# Reshaping a minibinder, one mutant at a time

The target is the UPF0102 protein HOE425_333191 from Hoeflea.

Target sequence: MSAGDRLDRKRRSERKGRRAEWFAAMALMLKGYRIVALRYRTPLGEIDIVARKRDLIAFIEVKARRDLASGVDAVSYSAQRRIQAAGELFIGRQPASASLSWRHDIIVVSPWKWPVHLKDAF

Starting binder sequence: DREKKRRFLEYFREFAREFLELDPGFDEEDREGFVAFMRDFARRARREAEEDGEDIVEVGERLLRAFRRLRRAFERERR

This is the structural model for those sequences.
């Protein structure tokens, strides 16, 4: 396998990872969520997908895997803190923020399976 | 009825067309995965609409609008 073949496979893997966020977002839309933001970036951290259903805000971490048997890597404590801080910034900027509830979820995406939505994962 | 089902499927055909334009670098594996996902998506959307008593044409239109909003957000991020 040449260096060019490795680079091409890495680029495909990166595109598949980015497309996993698309698949996760589409599955959320089917469940009645409105997609509020993709890759919501703040100085404190980044959230893959911000979705809303009624008064609930779901902050989504997307994991792209070949299958669920290989496991879903735990979100590290430092990553959890950054995602949570970014979520608090998002909530603070919303109108009527006092009426909102929020949750941190993980969605696991495999190209041949419907996405698995793990609610309240951290 | 047949006319509503036809219009419903037209929304998903437009959906698929717009997604394929989003990333011209699709290879065969990516395209196969996308087609499988879209088939599942349409089937699930129809089932949900029928179970909830919703008009499937309105559901299709709403989902296409949501996709277009998402596409615009994704293009802004350039990722």

All structures and binding effects described here are computed predictions, not measurements.

## 1. F74M and E77A

What happens when the binder's third helix takes F74M and E77A? Predicted affinity hardly moves, and the starting sequence remains the working design. Methionine keeps the phenylalanine's contacts with target W22 and L38 but misses R18, while alanine gives up a salt bridge to target R41.

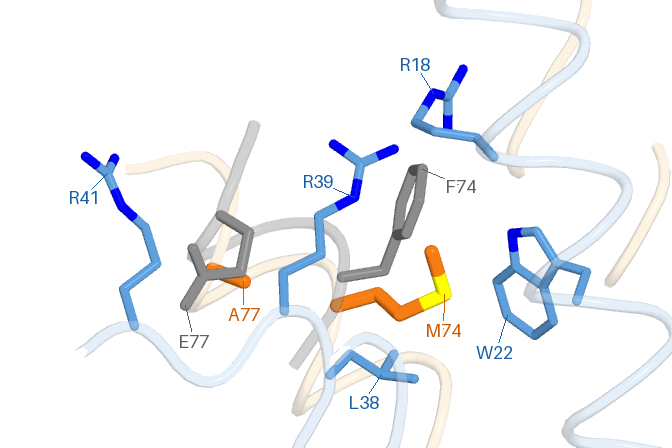
F74M and E77A beside target R18, W22, L38 and R41, with old side chains gray, new ones orange and target residues blue. These views use one predicted model apiece and draw its polar contacts as dashes; the text counts only contacts that most of the models share.

## 2. F19Y

Does one added hydroxyl, F19Y in helix 1, matter? It is predicted to boost binding greatly, and Y19 enters the working design. Phenylalanine touched only target W22, whereas tyrosine also reaches F23 and M26. Binder D30, F34 and F37 pick up target W112 as a few other contacts fade, suggesting a better overall seat on this aromatic surface.

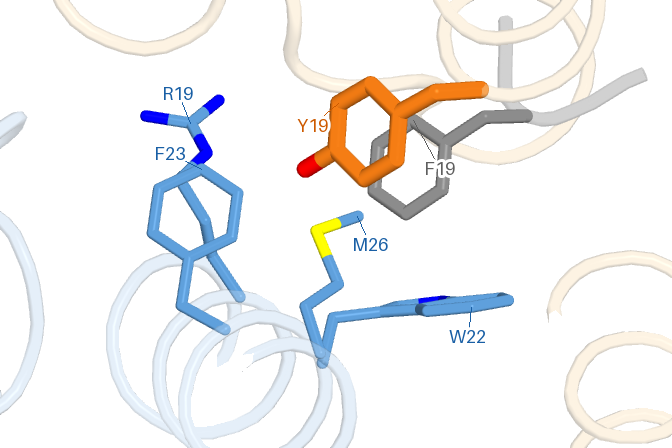
F19Y with target W22, F23 and M26.

## 3. F34L and F37E

How does helix 2 respond to F34L and F37E? The calculation strongly disfavors the pair and cannot place the mutant reliably. Binder F34 lay against target W112, and F37 against target F23, M26 and W112 through W114. A carboxylate probably suits that largely nonpolar patch poorly, though the smaller leucine may share the blame.

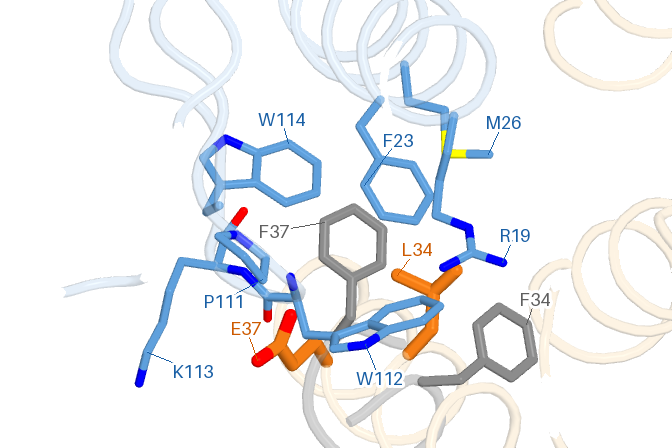
F34L and F37E overlaid on the earlier pose, near target F23, M26, W112 and W114.

## 4. A66V and F67Y

What about A66V with F67Y in helix 3? Predicted affinity falls steeply, and no trustworthy arrangement emerges. Both original residues touched target M29, and F67 also met target W22. Each substitution adds bulk, so crowding is a plausible cause.

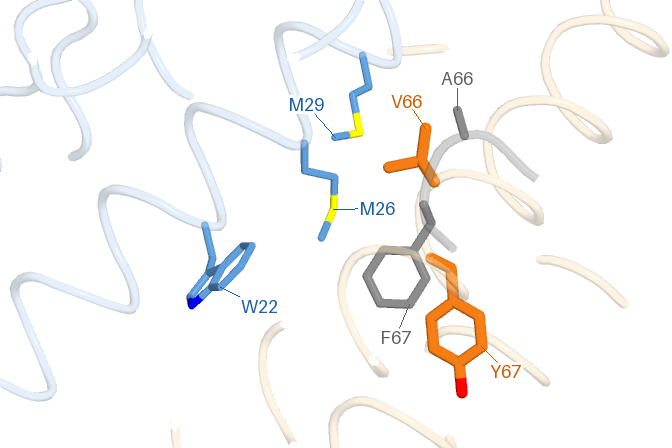
A66V and F67Y near target W22, M26 and M29.

## 5. F74M

What does F74M do alone, now that the binder carries Y19? This mutant is far inferior by the score. Methionine touches target W22 and L38 just as the ring did, so the contacts explain neither the drop nor its absence in the first mutant.

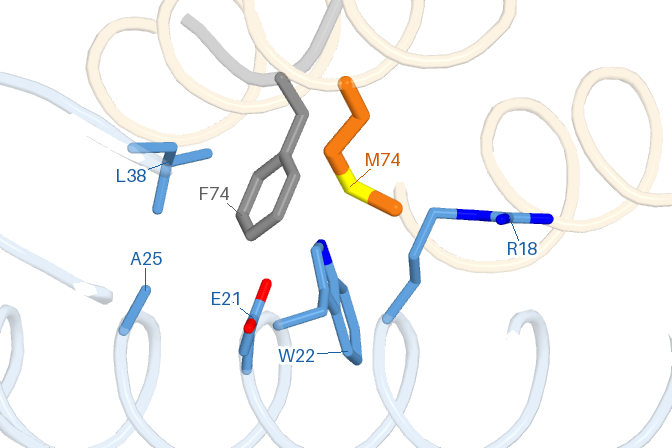
F74M beside target W22 and L38.

## 6. D40K and A73Y

Suppose helix 2 takes D40K and helix 3 takes A73Y? Together they are predicted to diminish binding sharply. Binder D40 only grazed target W114, and A73 had no lasting partner. With the mutant's placement uncertain, the charge reversal and the bulky ring both remain suspects.

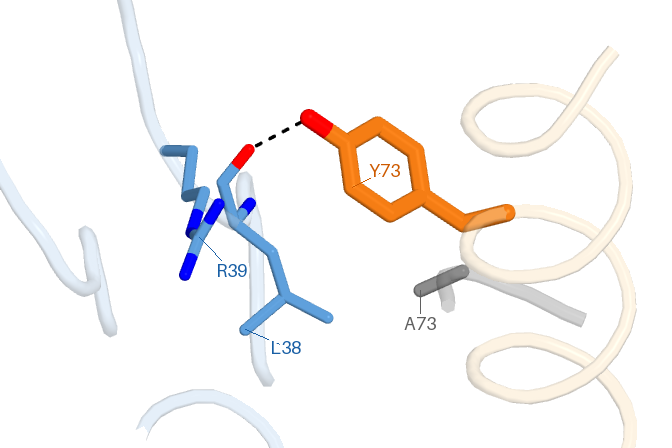
A73Y near target L38 and R39.

## 7. A45Q and A73L

And if A73L accompanies A45Q in helix 2? The modelled interface deteriorates. Leucine finds target I35, but glutamine loses alanine's faint touch on target L30. Despite gains elsewhere, binder Y19 and F37 leave target M26, and binder L63 leaves target M29, perhaps a costly uncovering of the two methionines.

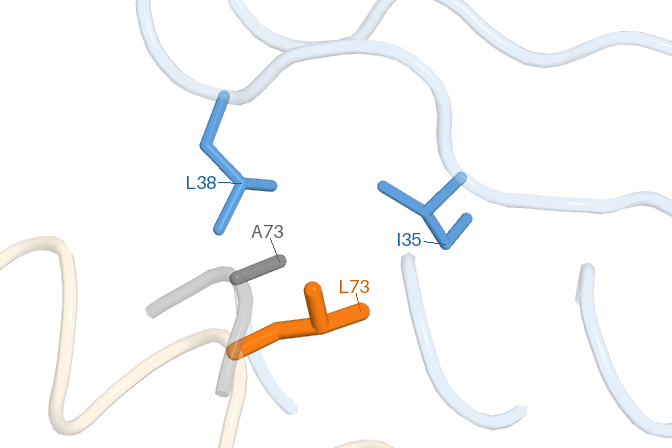
A73L with target I35 and L38.

## 8. D30E

How much difference does one methylene make, with D30E in helix 2? Predicted affinity plunges. Glutamate keeps the salt bridge to target R19 but rests against that arginine instead of target W112. Binder F34 also leaves W112, and Y19 loses target F23 and M26, so the longer side chain may shift the binder's seat.

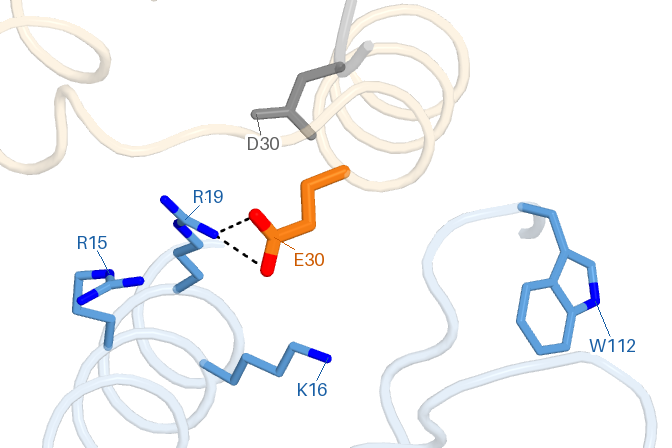
D30E with target R19 and W112.

## 9. E48R and A73M

What follows from E48R in helix 2 and A73M in helix 3? The modelled interface improves, and both substitutions are carried forward. Where glutamate touched target L30, arginine hydrogen-bonds to the backbone of L30 and K31, despite the nearby positive charge of target K53. Methionine lies along target I35 through L38, a nonpolar strand that alanine did not engage. Either could account for the gain.

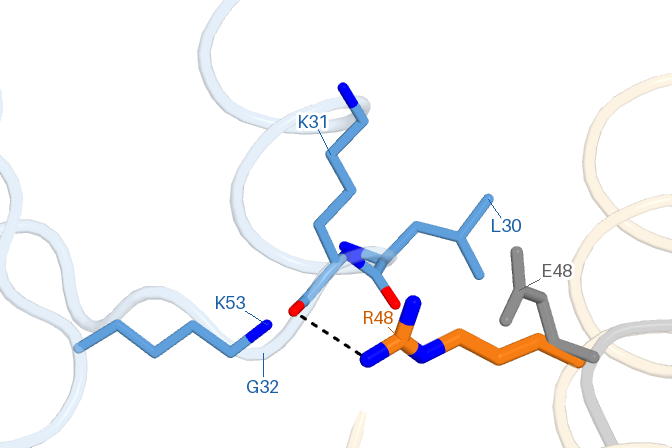
E48R with target L30, K31 and K53.

## 10. F15I and L63Y

Does it matter if helix 1 takes F15I while helix 3 takes L63Y? The calculation has no clear preference, so the working design stands. Isoleucine only brushes target M26, where phenylalanine rested, and tyrosine keeps target L30 but loses M29. These positions appear to allow some latitude, at least jointly.

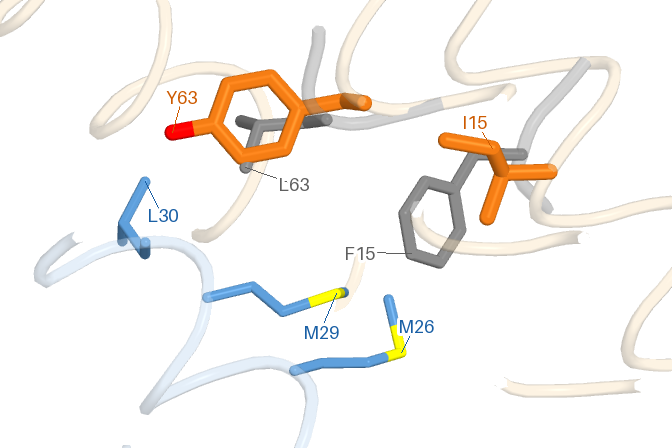
F15I and L63Y around target M26, M29 and L30.

## 11. Y19W and R71A

How does Y19W fare alongside R71A in helix 3? The pair is inferior by the score. Tryptophan retains target W22, F23 and M26, and alanine still touches W22. However, binder D30, F34 and F37 all release target W112, which may be the real cost.

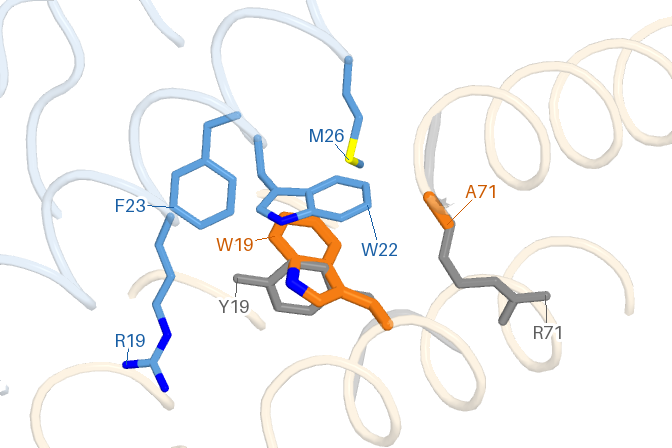
Y19W and R71A beside target W22, F23 and M26.

## 12. D27W and R69V

What comes of D27W in the binder's loop and R69V in helix 3? Predicted affinity falls. Unlike aspartate, tryptophan reaches target R19, W22 and F23, but binder Y19 and L22 lose contacts there, as though displaced. Valine also forfeits arginine's contact with target R34 and its hydrogen bond to the backbone of target I35.

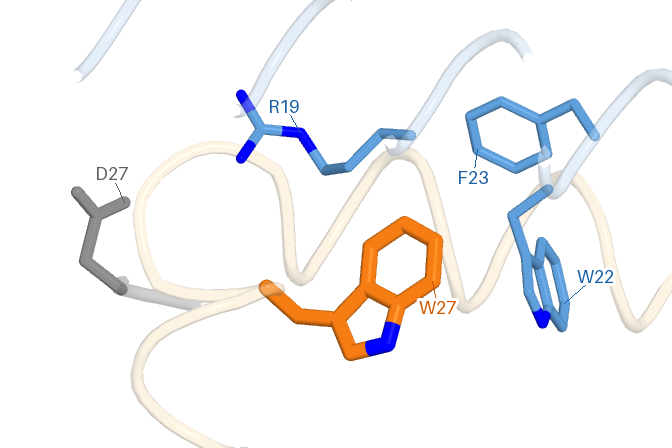
D27W near target R19, W22 and F23, with the old binder superimposed on the new pose.

## 13. F34M and E77K

Where do F34M and E77K lead? The calculation disfavors them. Methionine trades target W112 for R19 and F23. Lysine cannot keep glutamate's salt bridge to target R41, and instead hydrogen-bonds to the backbone of target L38 and R39. The new contacts apparently fail to repay the losses.

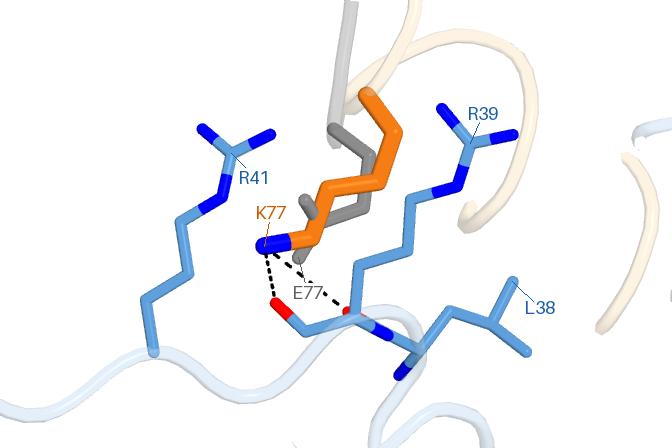
E77K with target L38, R39 and R41.

## 14. F37A

What does F37A do by itself? The modelled interface deteriorates badly. The ring spanned target F23, M26 and the loop from W112 to P115, while alanine reaches only F23. This single substitution suggests that a large side chain is needed to bridge the target's helix and loop.

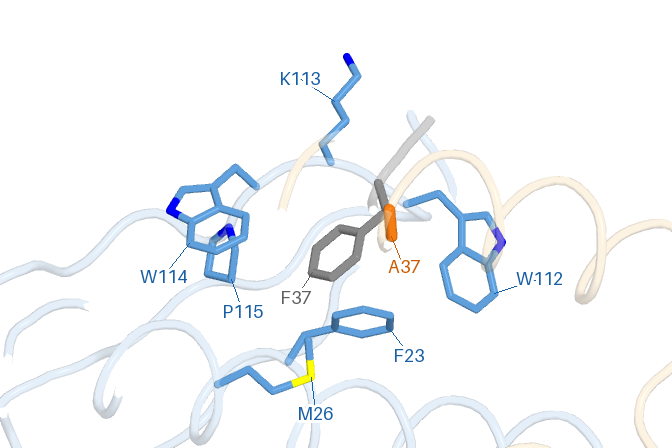
F37A amid target F23, M26 and W112 through P115.

## 15. D23E and F41Y

What of D23E in the loop with F41Y in helix 2? Predicted affinity rises, and both join the working design. Glutamate preserves the salt bridge to target R19. Tyrosine keeps the ring against target M26, L30 and W114 and adds a hydrogen bond to the M26 backbone. That bond is an appealing explanation, although neither substitution is tested alone.

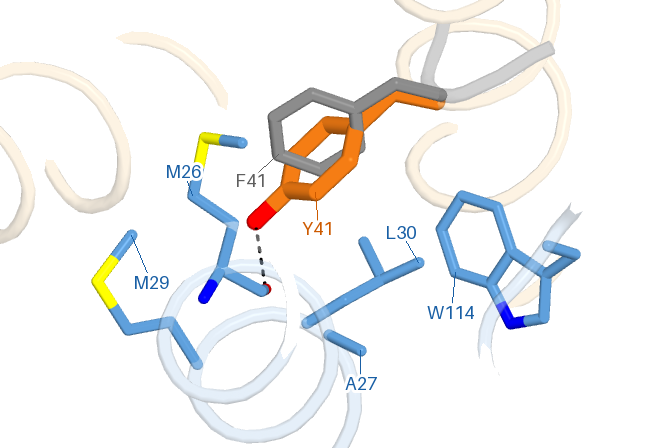
F41Y with target M26, L30 and W114.

## 16. R44N and L70A

How do R44N in helix 2 and L70A in helix 3 play out? They are predicted to diminish binding severely, leaving the binder's position in doubt. R44 lay against target L30 and W114, and L70 nestled among target W22, A25, M29, I35 and L38. Shortening both probably removes much of that nonpolar packing.

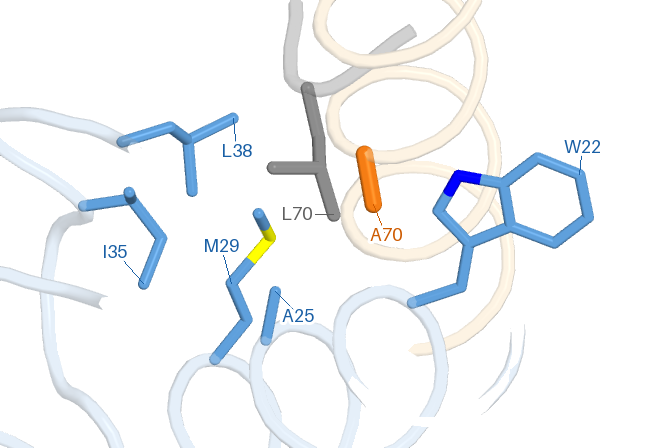
L70A among target W22, A25, M29, I35 and L38.

## 17. R44M

And R44M on its own? The calculation heavily disfavors it. Methionine still meets target L30 and W114, so the local contacts offer no explanation. Farther away, binder F15 and L63 lose target M29, and L63 loses L30 too, hinting at a wider loosening.

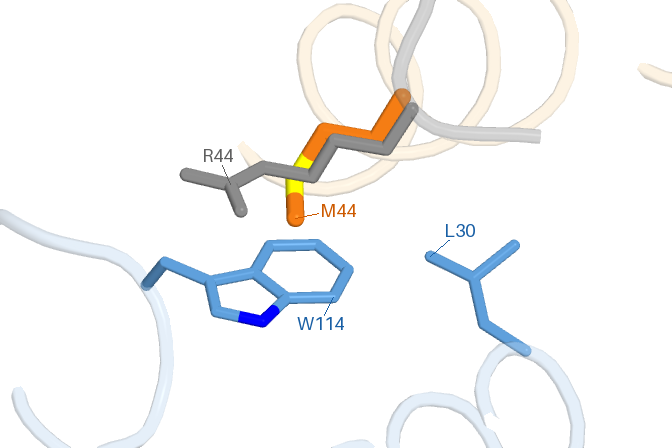
R44M beside target L30 and W114.

## 18. Y19M and R71L

What happens with Y19M and R71L? This mutant is inferior by the score. Both positions keep target W22, but methionine misses target F23, which tyrosine's ring reached. Binder E23 also switches its salt bridge from target R19 to R18, so the cause may extend beyond the missing ring.

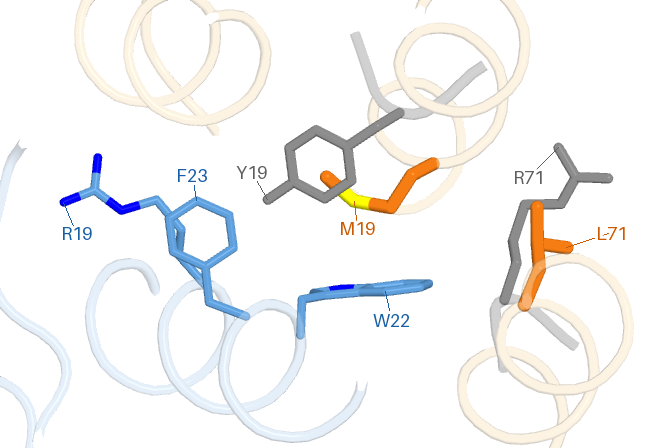
Y19M and R71L near target R19, W22 and F23.

## 19. E23P and R78M

What is the effect of E23P in the loop and R78M in helix 3? Predicted affinity falls. Proline exchanges the salt bridge to target R19 for contact with W22, while methionine settles against target R18, which arginine scarcely reached. Binder F15 and L22 lose their packing, possibly because proline reshapes the neighboring loop.

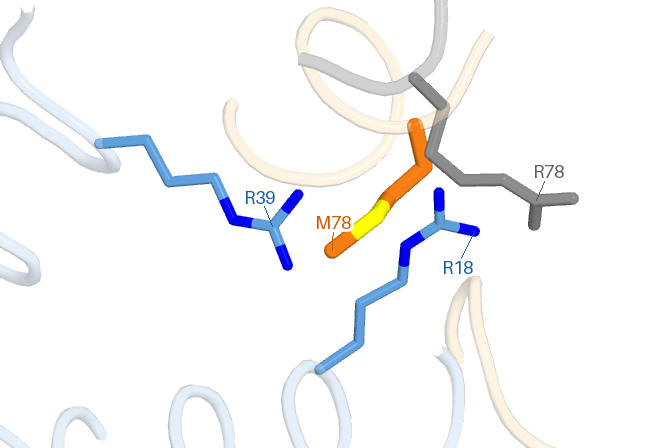
R78M with target R18 and R39.

## What this target wants

The best design carries F19Y, D23E, F41Y, E48R and A73M. It is far superior to the start by the score, and its interface is modelled with confidence.

Final binder sequence: DREKKRRFLEYFREFAREYLELEPGFDEEDREGFVAFMRDYARRARRRAEEDGEDIVEVGERLLRAFRRLRRMFERERR

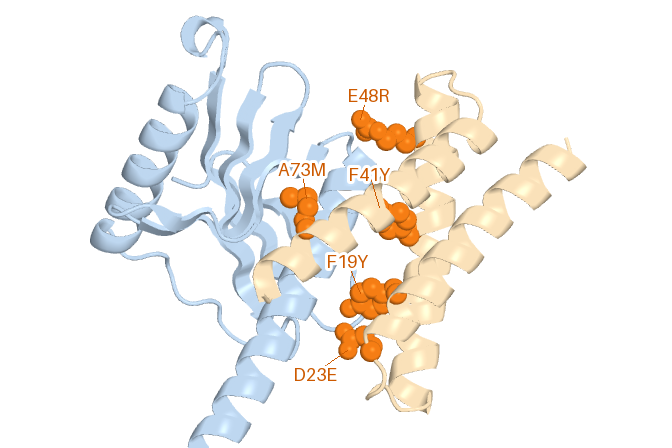
The final complex, with the target pale blue, the binder pale orange and substituted side chains as orange spheres.

The predictions favor broad nonpolar coverage of target W22, F23, M26, M29 and L30, extending to the W112–P115 loop and the I35–L38 strand. On the binder, single substitutions give the clearest guidance: tyrosine over phenylalanine at 19, the short aspartate at 30, a large ring at 37, arginine at 44 and, once Y19 is present, phenylalanine at 74.

Paired substitutions less directly support binder F34, L70 and M73 for packing, Y41, R48 and R69 for hydrogen bonds to the target's backbone, and acids at 23 and 77 facing target R19 and R41.

The calculations weigh against shrinking the large packing residues, putting charge into the aromatic patch, and pulling binder D30 and F34 away from target W112. They also caution against judging a side chain by its new contacts alone, since these often come with losses elsewhere.